# A nanobody against an AMP-dependent synthetase/ligase domain protein

The target was an AMP-dependent synthetase/ligase domain-containing protein from Pentapetalae, possibly just one domain of it.

Target: MILSGENVEPSVIEEAAMRSSLIQQIVVIGQDQRRLGAIIVPNREEVSLEAKKLMSSSSSIQETEAVKKILREELRKWTWDCSFQVNGPVLVVEEAFTVDNGLMTPTMKVKRDQVSSLYRHQIEELYK

Starting nanobody: EVQLVESGGGLVQAGGSLRLSCVASGIILRLAPMAWYRQPPGNERDWVATILQNATTYADSVKGRFTVSRDNAKNTLYLQMNSLEPEDTATYYCWDDTREIWGQGTLVTVSS

Here is the predicted structure of the unmutated complex.
Amino acid sequence: MILSGENVEPSVIEEAAMRSSLIQQIVVIGQDQRRLGAIIVPNREEVSLEAKKLMSSSSSIQETEAVKKILREELRKWTWDCSFQVNGPVLVVEEAFTVDNGLMTPTMKVKRDQVSSLYRHQIEELYK
Amino acid sequence: EVQLVESGGGLVQAGGSLRLSCVASGIILRLAPMAWYRQPPGNERDWVATILQNATTYADSVKGRFTVSRDNAKNTLYLQMNSLEPEDTATYYCWDDTREIWGQGTLVTVSS
């Protein structure tokens, strides 16, 4: 993956982030962009509990924004020692990547190019 | 020769439903990322939905109302449109993302 003319190994960041109990699956994005972003499938039950805590302490924050804030903090927490940081957009998706839906190999590897192709339009809107 | 042929458009009242079809020839739909776009009168073409294998995603404006599906035996892509609104009025196009090929379009008019 190329970011601002530098080679980035996204699997290093993804593996670090997967240590979080709040992140079910992650795909690092940002090919030819200035900032790395991510597509995240959250562990919805765990994230919803954390989101409700934020919403109860702030009457103006909506669940979707609370979830993004929580996941950004989780990314920072688990990827702080990586050579590159995910400082760009985060797309939260509800449906898991599976062998059955064609987004995962039988060897349990997420198909980065397929996931990126599926969400291309949402990704493009976020990087505007 | 690869061809995409849309059908199923027409005039419908707000709150109604339509199902659009896109019959493909010269390709195997199961293997290609496919999409629906729409072009409202006097506007640019907007993305509506994408299907890749069994995975789907939708523009926010149509989530919960529109469903894309595929019948591999008939090599046909579908768009089920429910709870139609006047803002859904557009020519709907089938798109082969790999080959960058458009169908001819089918007009949907939603009256209030």
């Amino acid at each position: 993956m190329i970011l601002s003319g530098e080679n980035v190994e996204p699997s290093v960041i993804e593996e670090a982030a997967m240590r979080s109990s709040l992140i079910q699956q992650i795909v690092v994005i940002g090919q030819d962009q200035r900032r790395l972003g991510a597509i995240i499938v959250p562990n919805r039950e765990e994230v919803s509990l954390e989101a409700k805590k934020l919403m109860s302490s702030s009457s103006s924050i909506q669940e979707t924004e609370a979830v993004k804030k929580i996941l950004r903090e989780e990314l920072r927490k688990w990827t702080w020692d990586c050579s590159f940081q995910v400082n760009g957009p985060v797309l939260v998706v509800e449906e898991a990547f599976t062998v059955d839906n064609g987004l995962m190999t039988p060897t349990m590897k997420v198909k980065r190019d397929q996931v990126s192709s599926l969400y291309r339009h949402q990704i493009e809107e976020l990087y505007k | 020769e690869v061809q995409l042929v849309e059908s199923g458009g027409g005039l419908v009242q707000a709150g109604g439903s339509l199902r659009l079809s896109c019959v493909a020839s010269g390709i195997i739909l199961r293997l290609a990322p496919m999409a629906w776009y729409r072009q409202p009168p006097g506007n640019e073409r907007d993305w509506v939905a994408t299907i890749l294998q069994n995975a789907t995603t939708y523009a926010d404006s149509v989530k919960g109302r529109f469903t894309v599906s595929r019948d591999n035996a008939k090599n046909t892509l579908y768009l089920q449109m429910n709870s139609l609104e006047p803002e859904d009025t557009a020519t709907y196009y089938c798109w082969d993302d790999t080959r960058e090929i458009w169908g001819q379009g089918t007009l949907v008019t939603v009256s209030s």

Every structure and outcome here was predicted by computer, and binding was never measured. Residues are numbered sequentially along each chain, not by an antibody scheme.

The nanobody sat against a helical stretch of the target, Gln114 to Gln122, and a neighbouring loop, Asp100 to Leu103. CDR2 spanned both, with Thr50, Ala55 and Thr57 gathered around target Leu118. Framework Tyr37 and Trp47 met target His121, and CDR3 Asp97 formed a salt bridge with target Arg120. Below, swapped residues are always the nanobody's and their contact partners the target's.

## 1. Asn54Gly/Ala55Gly/Thr56Ile

In CDR2, Asn54 hydrogen-bonded to the Asp100 backbone and lay against Asn101, Ala55 nestled among Asn101, Leu103 and Leu118, and Thr56 grazed Leu118. The variant ranked worse than the start and could not be placed reliably. Adjacent glycines may have loosened the loop.

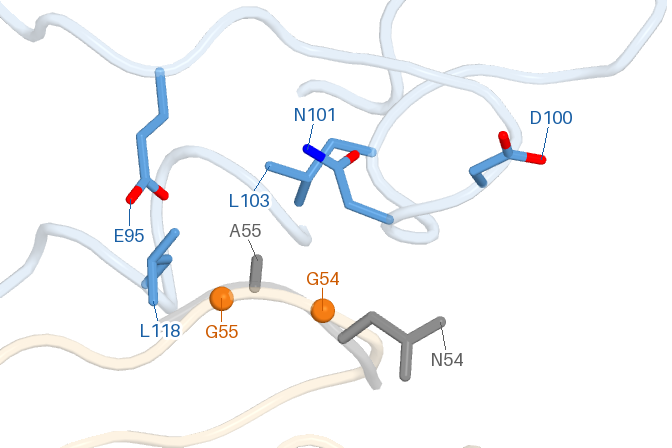
Asn54Gly and Ala55Gly near Asp100, Asn101, Leu103 and Leu118, with old side chains gray, new ones orange and target residues blue. Here and below, any dashes link polar atoms that lie close in one sampled model; the text goes by what most predictions agree on, which may be fewer bonds.

## 2. Arg30Glu/Gln53Leu/Ala55Gly

Arg30 in CDR1 had no lasting partner, Gln53 in CDR2 rested on Gly102, and Ala55 reached Asn101, Leu103 and Leu118. This combination came out behind in the prediction, its placement uncertain. Losing the Ala55 methyl was one possible cause.

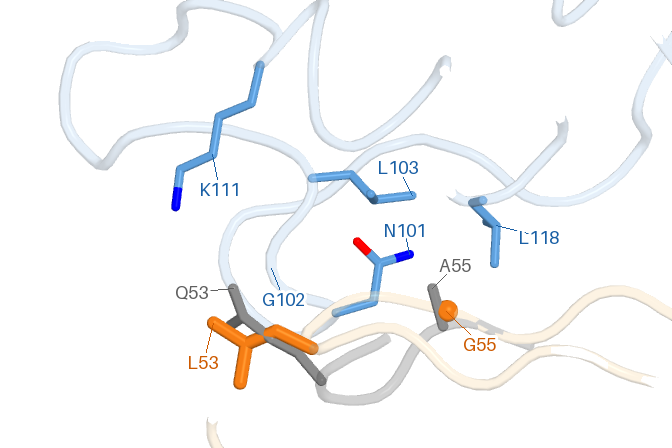
Ala55Gly and Gln53Leu, overlaid on the earlier pose, near Gly102, Leu103 and Leu118.

## 3. Thr50Ala

Thr50 in CDR2 leaned on Leu118. With alanine there, the modelled interaction got weaker and no dependable pose emerged. The shorter side chain probably left a gap beside the leucine.

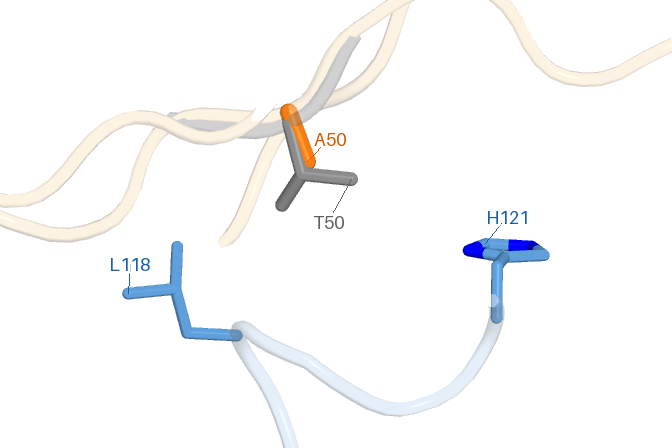
Thr50Ala, overlaid on the earlier pose, near Leu118 and His121.

## 4. Thr57Tyr

Thr57 in CDR2 lay against Leu118 and Tyr119 and hydrogen-bonded to Gln122. The swap was predicted to destabilize the complex, and the docking became uncertain. Tyrosine keeps a hydroxyl, but on a ring probably too bulky for this spot.

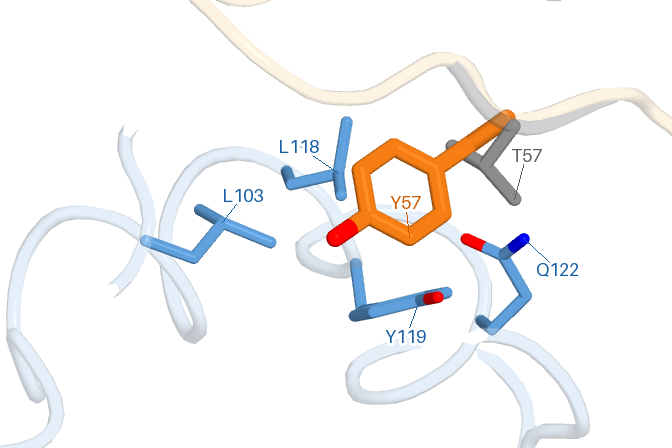
Thr57Tyr, overlaid on the earlier pose, near Leu118, Tyr119 and Gln122.

## 5. Ile28Asp/Gln53Leu/Thr56Ile

Ile28 in CDR1 made no steady contact, Gln53 touched Gly102, and Thr56 brushed Leu118. The variant came out ahead in the prediction and became the best design so far. Asp28 stayed clear of the target, Leu53 still covered Gly102, and Ile56 skimmed Glu95 and Leu118. Leucine may suit the bare backbone of a glycine, but contacts changed little and no swap could be credited individually.

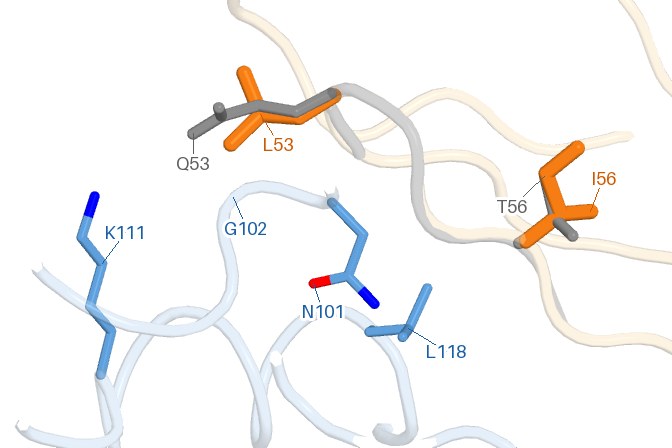
Gln53Leu and Thr56Ile near Gly102 and Leu118.

## 6. Asn54Ala/Tyr58Phe

Asn54 engaged Asp100 and Asn101, while Tyr58, also in CDR2, had no regular partner. The pair ranked far worse than the best design so far, with no trustworthy pose. Alanine cannot make asparagine's side-chain hydrogen bonds, though either swap could have been responsible.

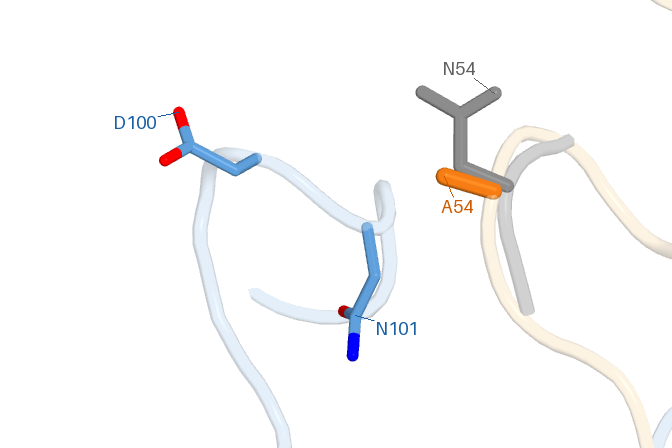
Asn54Ala beside Asp100 and Asn101.

## 7. Leu53Gly/Asn54Gly

Leu53 and Asn54 met the target loop from Asp100 to Gly102. Removing both side chains weakened the modelled interaction and left the pose unresolved. The CDR2 tip had presumably lost both surface and stiffness.

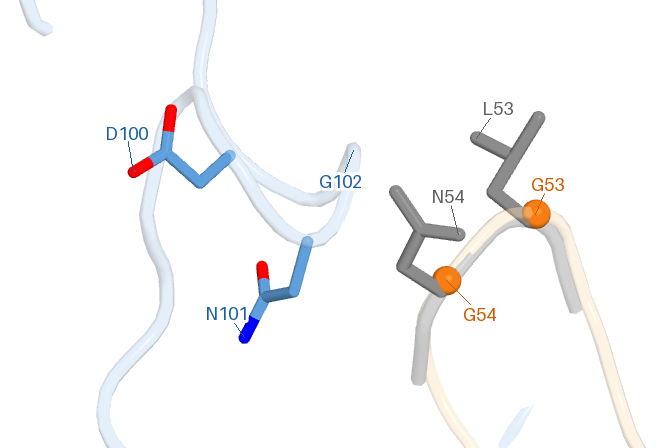
Leu53Gly and Asn54Gly facing Asp100, Asn101 and Gly102.

## 8. Asn54Gly/Ile56Thr/Thr57Ser

Asn54 bonded to Asp100, Ile56 skimmed Glu95 and Leu118, and Thr57 met Leu118, Tyr119 and Gln122. This variant fell behind in the prediction. Gly54 made a backbone-to-backbone hydrogen bond with Asn101, and Thr56 remained peripheral. Ser57 still touched Leu118 and Tyr119 but bonded to the Leu118 backbone instead of Gln122. Without threonine's methyl, the hydroxyl may have been freer to turn away.

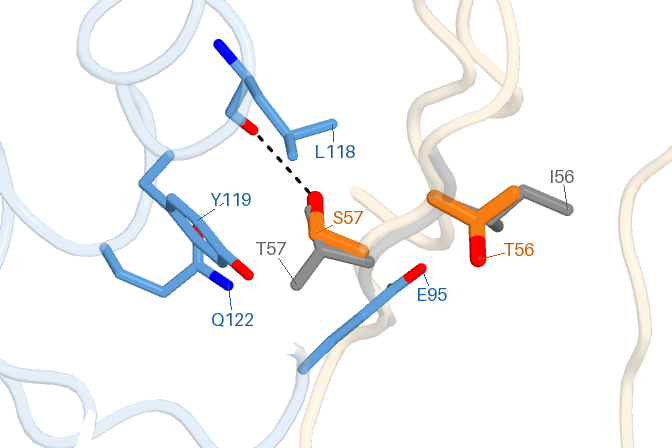
Thr57Ser and Ile56Thr near Glu95, Leu118, Tyr119 and Gln122.

## 9. Tyr58Lys

Tyr58 had no persistent contact with the target. Lysine there was predicted to stabilize the complex, and the swap was carried forward. Lys58 found no steady partner either, so the contacts did not explain the gain.

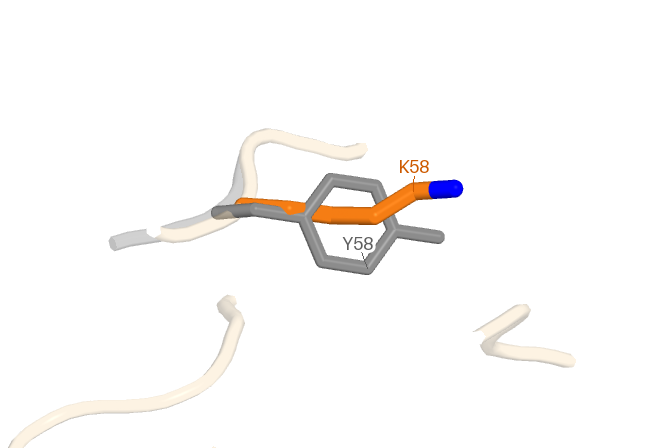
Tyr58Lys, with no target residue close enough to draw.

## 10. Leu53Gly/Asn54Gly with Lys58 present

Leu53 covered Gly102, and Asn54, besides its earlier contacts, now shared a backbone hydrogen bond with Asn101. The modelled interaction got much weaker. Gly53 lost touch with the target, Gly54 only brushed Asn101, and Asp97 no longer lay against Arg120. Stripping the CDR2 tip seemed to disturb even the CDR3 side of the interface.

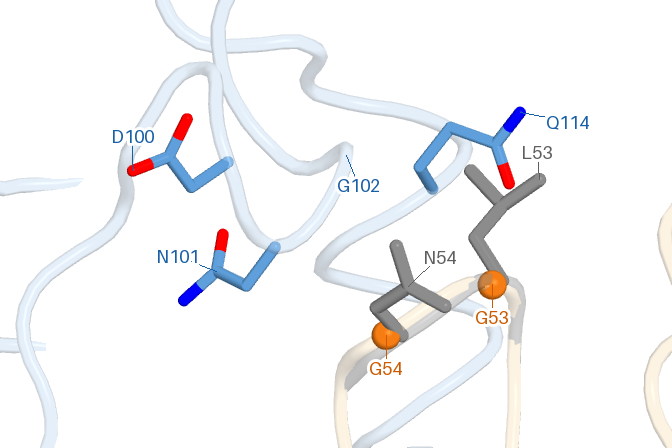
Leu53Gly and Asn54Gly near Asp100, Asn101, Gly102 and Gln114.

## 11. Thr50Ala/Leu53Trp/Thr57Ser

Both threonines pressed on Leu118, Thr57 also reached Tyr119 and Gln122, and Leu53 sat over Gly102. The variant ranked far worse and had no convincing pose. Thr50Ala had already lost ground alone, and trimming both threonines plausibly left Leu118 poorly covered. Tryptophan's share could not be separated.

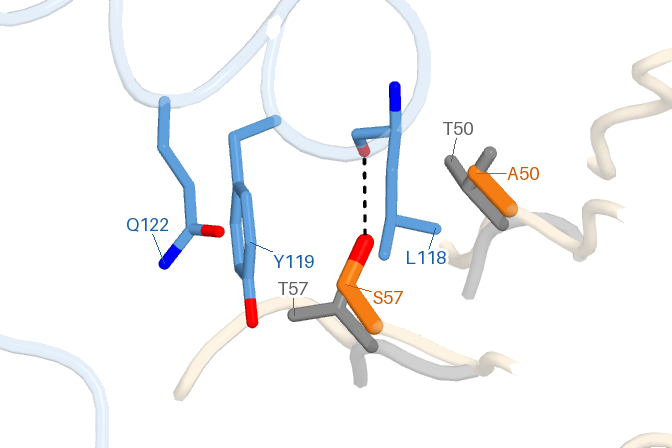
Thr57Ser and Thr50Ala near Leu118, Tyr119 and Gln122.

## 12. Ile56Pro

Ile56 made only glancing contact with Leu118. Proline came out far behind in the prediction. It still grazed Glu95 and Leu118, but Ala55 lost Leu118 and Asp97 no longer rested against Arg120. Proline restricts the backbone and lacks an amide hydrogen, so it probably distorted the loop carrying Ala55.

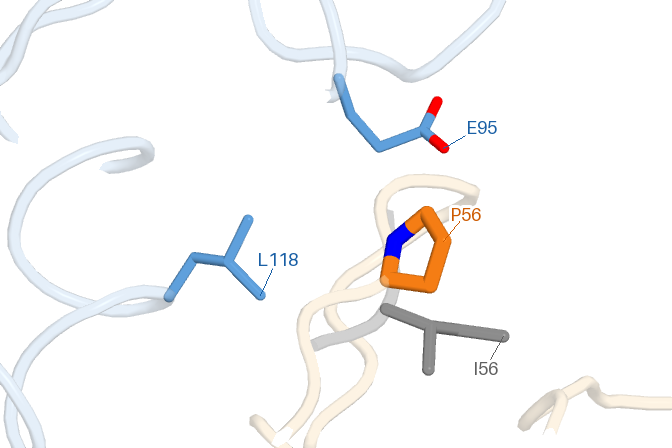
Ile56Pro beside Glu95 and Leu118.

## 13. Asn54Ile/Asp97Ala

Asn54 hydrogen-bonded to Asp100 and Asn101, and Asp97 paired with Arg120. Together the swaps were predicted to destabilize the complex severely, and no reliable pose was found. Alanine cannot form the salt bridge, and branched isoleucine may fit the CDR2 tip poorly, but neither was tested alone.

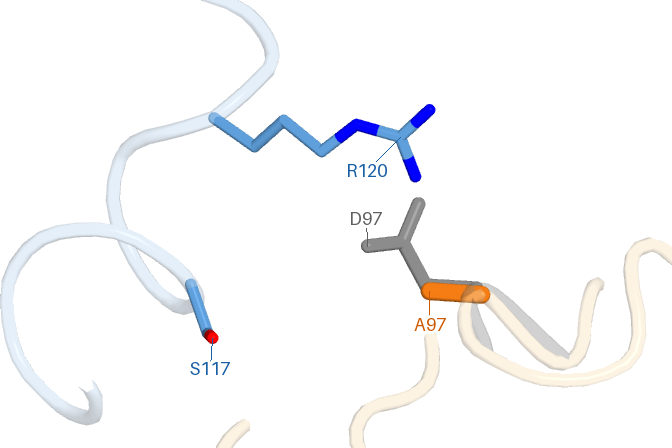
Asp97Ala, overlaid on the earlier pose, near Ser117 and Arg120.

## 14. Thr50Ser/Leu53Arg/Thr57Ser

Thr50 and Thr57 flanked Leu118, with Leu53 on Gly102. This set ranked far worse. The nanobody adopted a different pose, with Ser50 on Thr107, Ser57 on Met108, and Arg53 lying along Met18 and hydrogen-bonding to the backbones of Met18, Ser20 and Ile23. Those new bonds apparently did not make up for leaving Leu118.

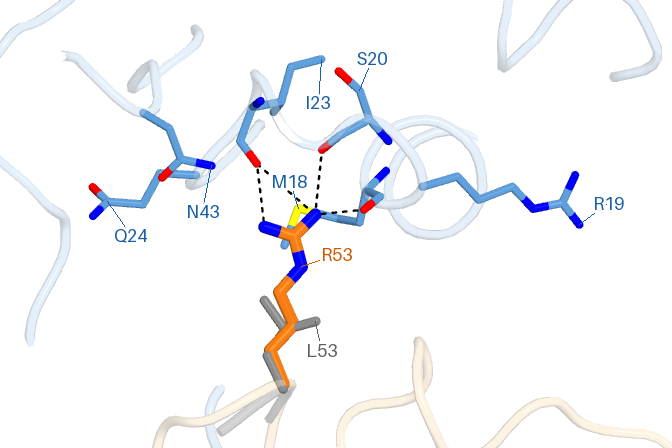
Leu53Arg, with the old binder overlaid on the new pose, near Met18, Ser20 and Ile23.

## 15. Asn54Gly/Thr98Gly

Asn54 contacted Asp100 and Asn101, whereas Thr98 in CDR3 had no stable partner. The modelled interaction got stronger, making this the best design so far. Gly54 gave up the Asp100 bond but kept the backbone bond to Asn101, and Gly98 stayed off the target. Glycine may suit this turn when its neighbours are intact, which was not so in earlier Asn54Gly variants. The gain could equally have come from Thr98Gly.

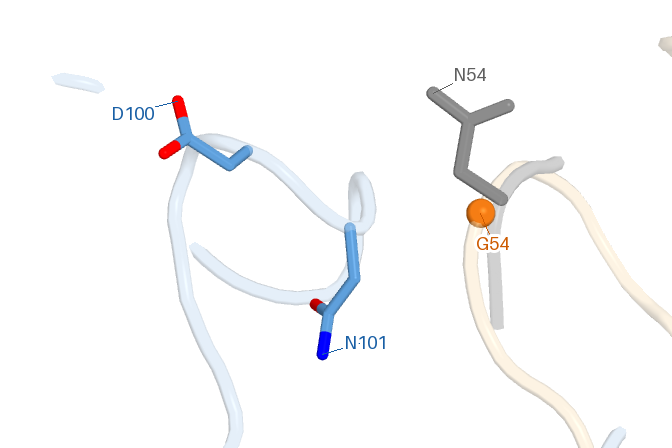
Asn54Gly facing Asp100 and Asn101.

## 16. Thr57Asp

Thr57 still touched Leu118 and Tyr119 and bonded to Gln122. With aspartate, the design dropped far behind in the prediction. Asp57 retained those same contacts, so the likely cost was chemical: a carboxylate had to shed water to sit against leucine and tyrosine.

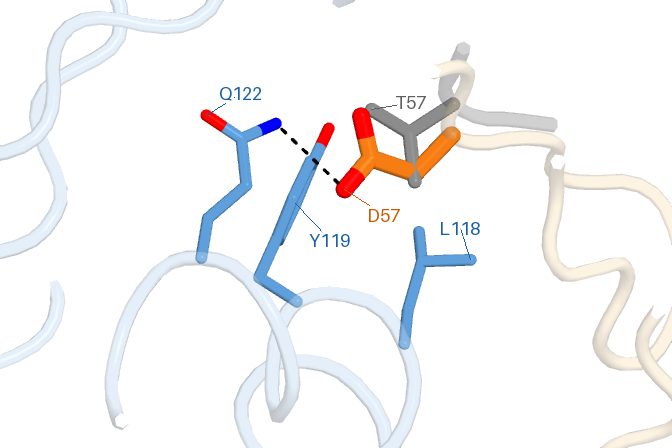
Thr57Asp against Leu118, Tyr119 and Gln122.

## 17. Ala55Gly

Ala55 sat among Asn101, Leu103 and Leu118. Deleting its methyl made the modelled interaction much weaker, and the placement became unreliable. That methyl probably filled the space between the target's loop and helix, and its loss also put a second glycine beside Gly54.

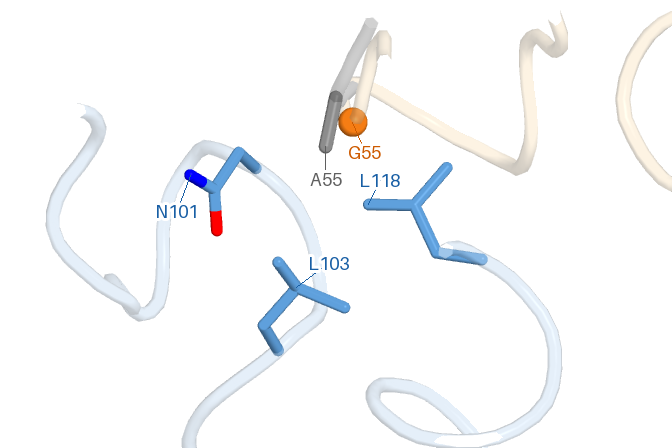
Ala55Gly among Asn101, Leu103 and Leu118.

## 18. Pro33Leu

Pro33 in CDR1 had no consistent target contact. The leucine variant ranked far worse. Leu33 reached Ser117, Tyr37 gained a hydrogen bond to His121, and Thr57 switched its bond from Gln122 to the Leu118 backbone. Meanwhile Leu52 lost Leu118, and Gly54 lost its bond to Asn101. The added bulk seemed to nudge CDR2 out of position.

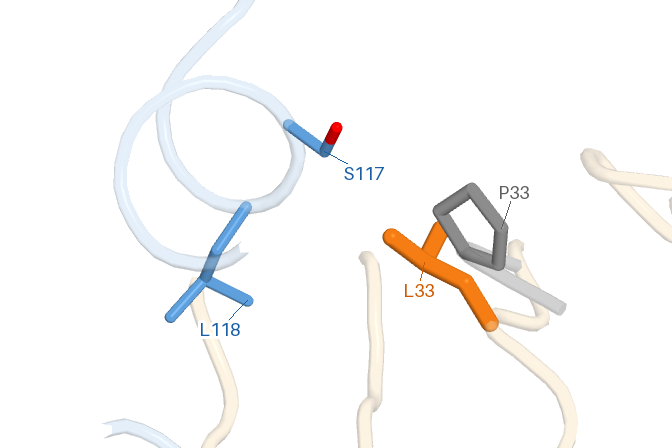
Pro33Leu near Ser117 and Leu118.

## What this target wants

The best design overall was variant 15, carrying Ile28Asp/Gln53Leu/Asn54Gly/Thr56Ile/Tyr58Lys/Thr98Gly. It ranked far better than the start, although its predicted interface was only moderately confident.

Final nanobody: EVQLVESGGGLVQAGGSLRLSCVASGIDLRLAPMAWYRQPPGNERDWVATILLGAITKADSVKGRFTVSRDNAKNTLYLQMNSLEPEDTATYYCWDDGREIWGQGTLVTVSS

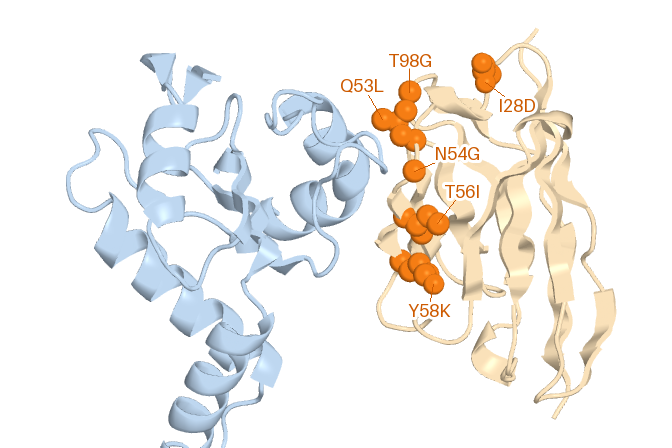
The final complex, with the target pale blue, the nanobody pale orange and side chains that differ from the start as orange spheres.

The predictions favor a close, uncharged fit around target Leu118, supplied by nanobody Thr50, Leu52, Ala55 and Thr57. Single swaps supported threonine at 50, alanine at 55, and threonine at 57, where a small side chain offers both a methyl and a hydroxyl for target Gln122.

Against the target loop, they favor leucine at 53 over Gly102 and a backbone hydrogen bond from glycine or asparagine at 54 to Asn101, though this evidence came from combined swaps. Nanobody Trp47 against target His121 and Gln122, and Asp97 opposite target Arg120, completed the interface, but neither was tested individually. Lysine was favored over tyrosine at 58 without any steady contact.

The predictions argue against shrinking 50 or 55, adjacent glycines in CDR2, proline at 56, a large ring or negative charge at 57, and leucine at 33. New contacts were poor compensation whenever they displaced CDR2 from its seat on target Leu118 and the neighbouring loop.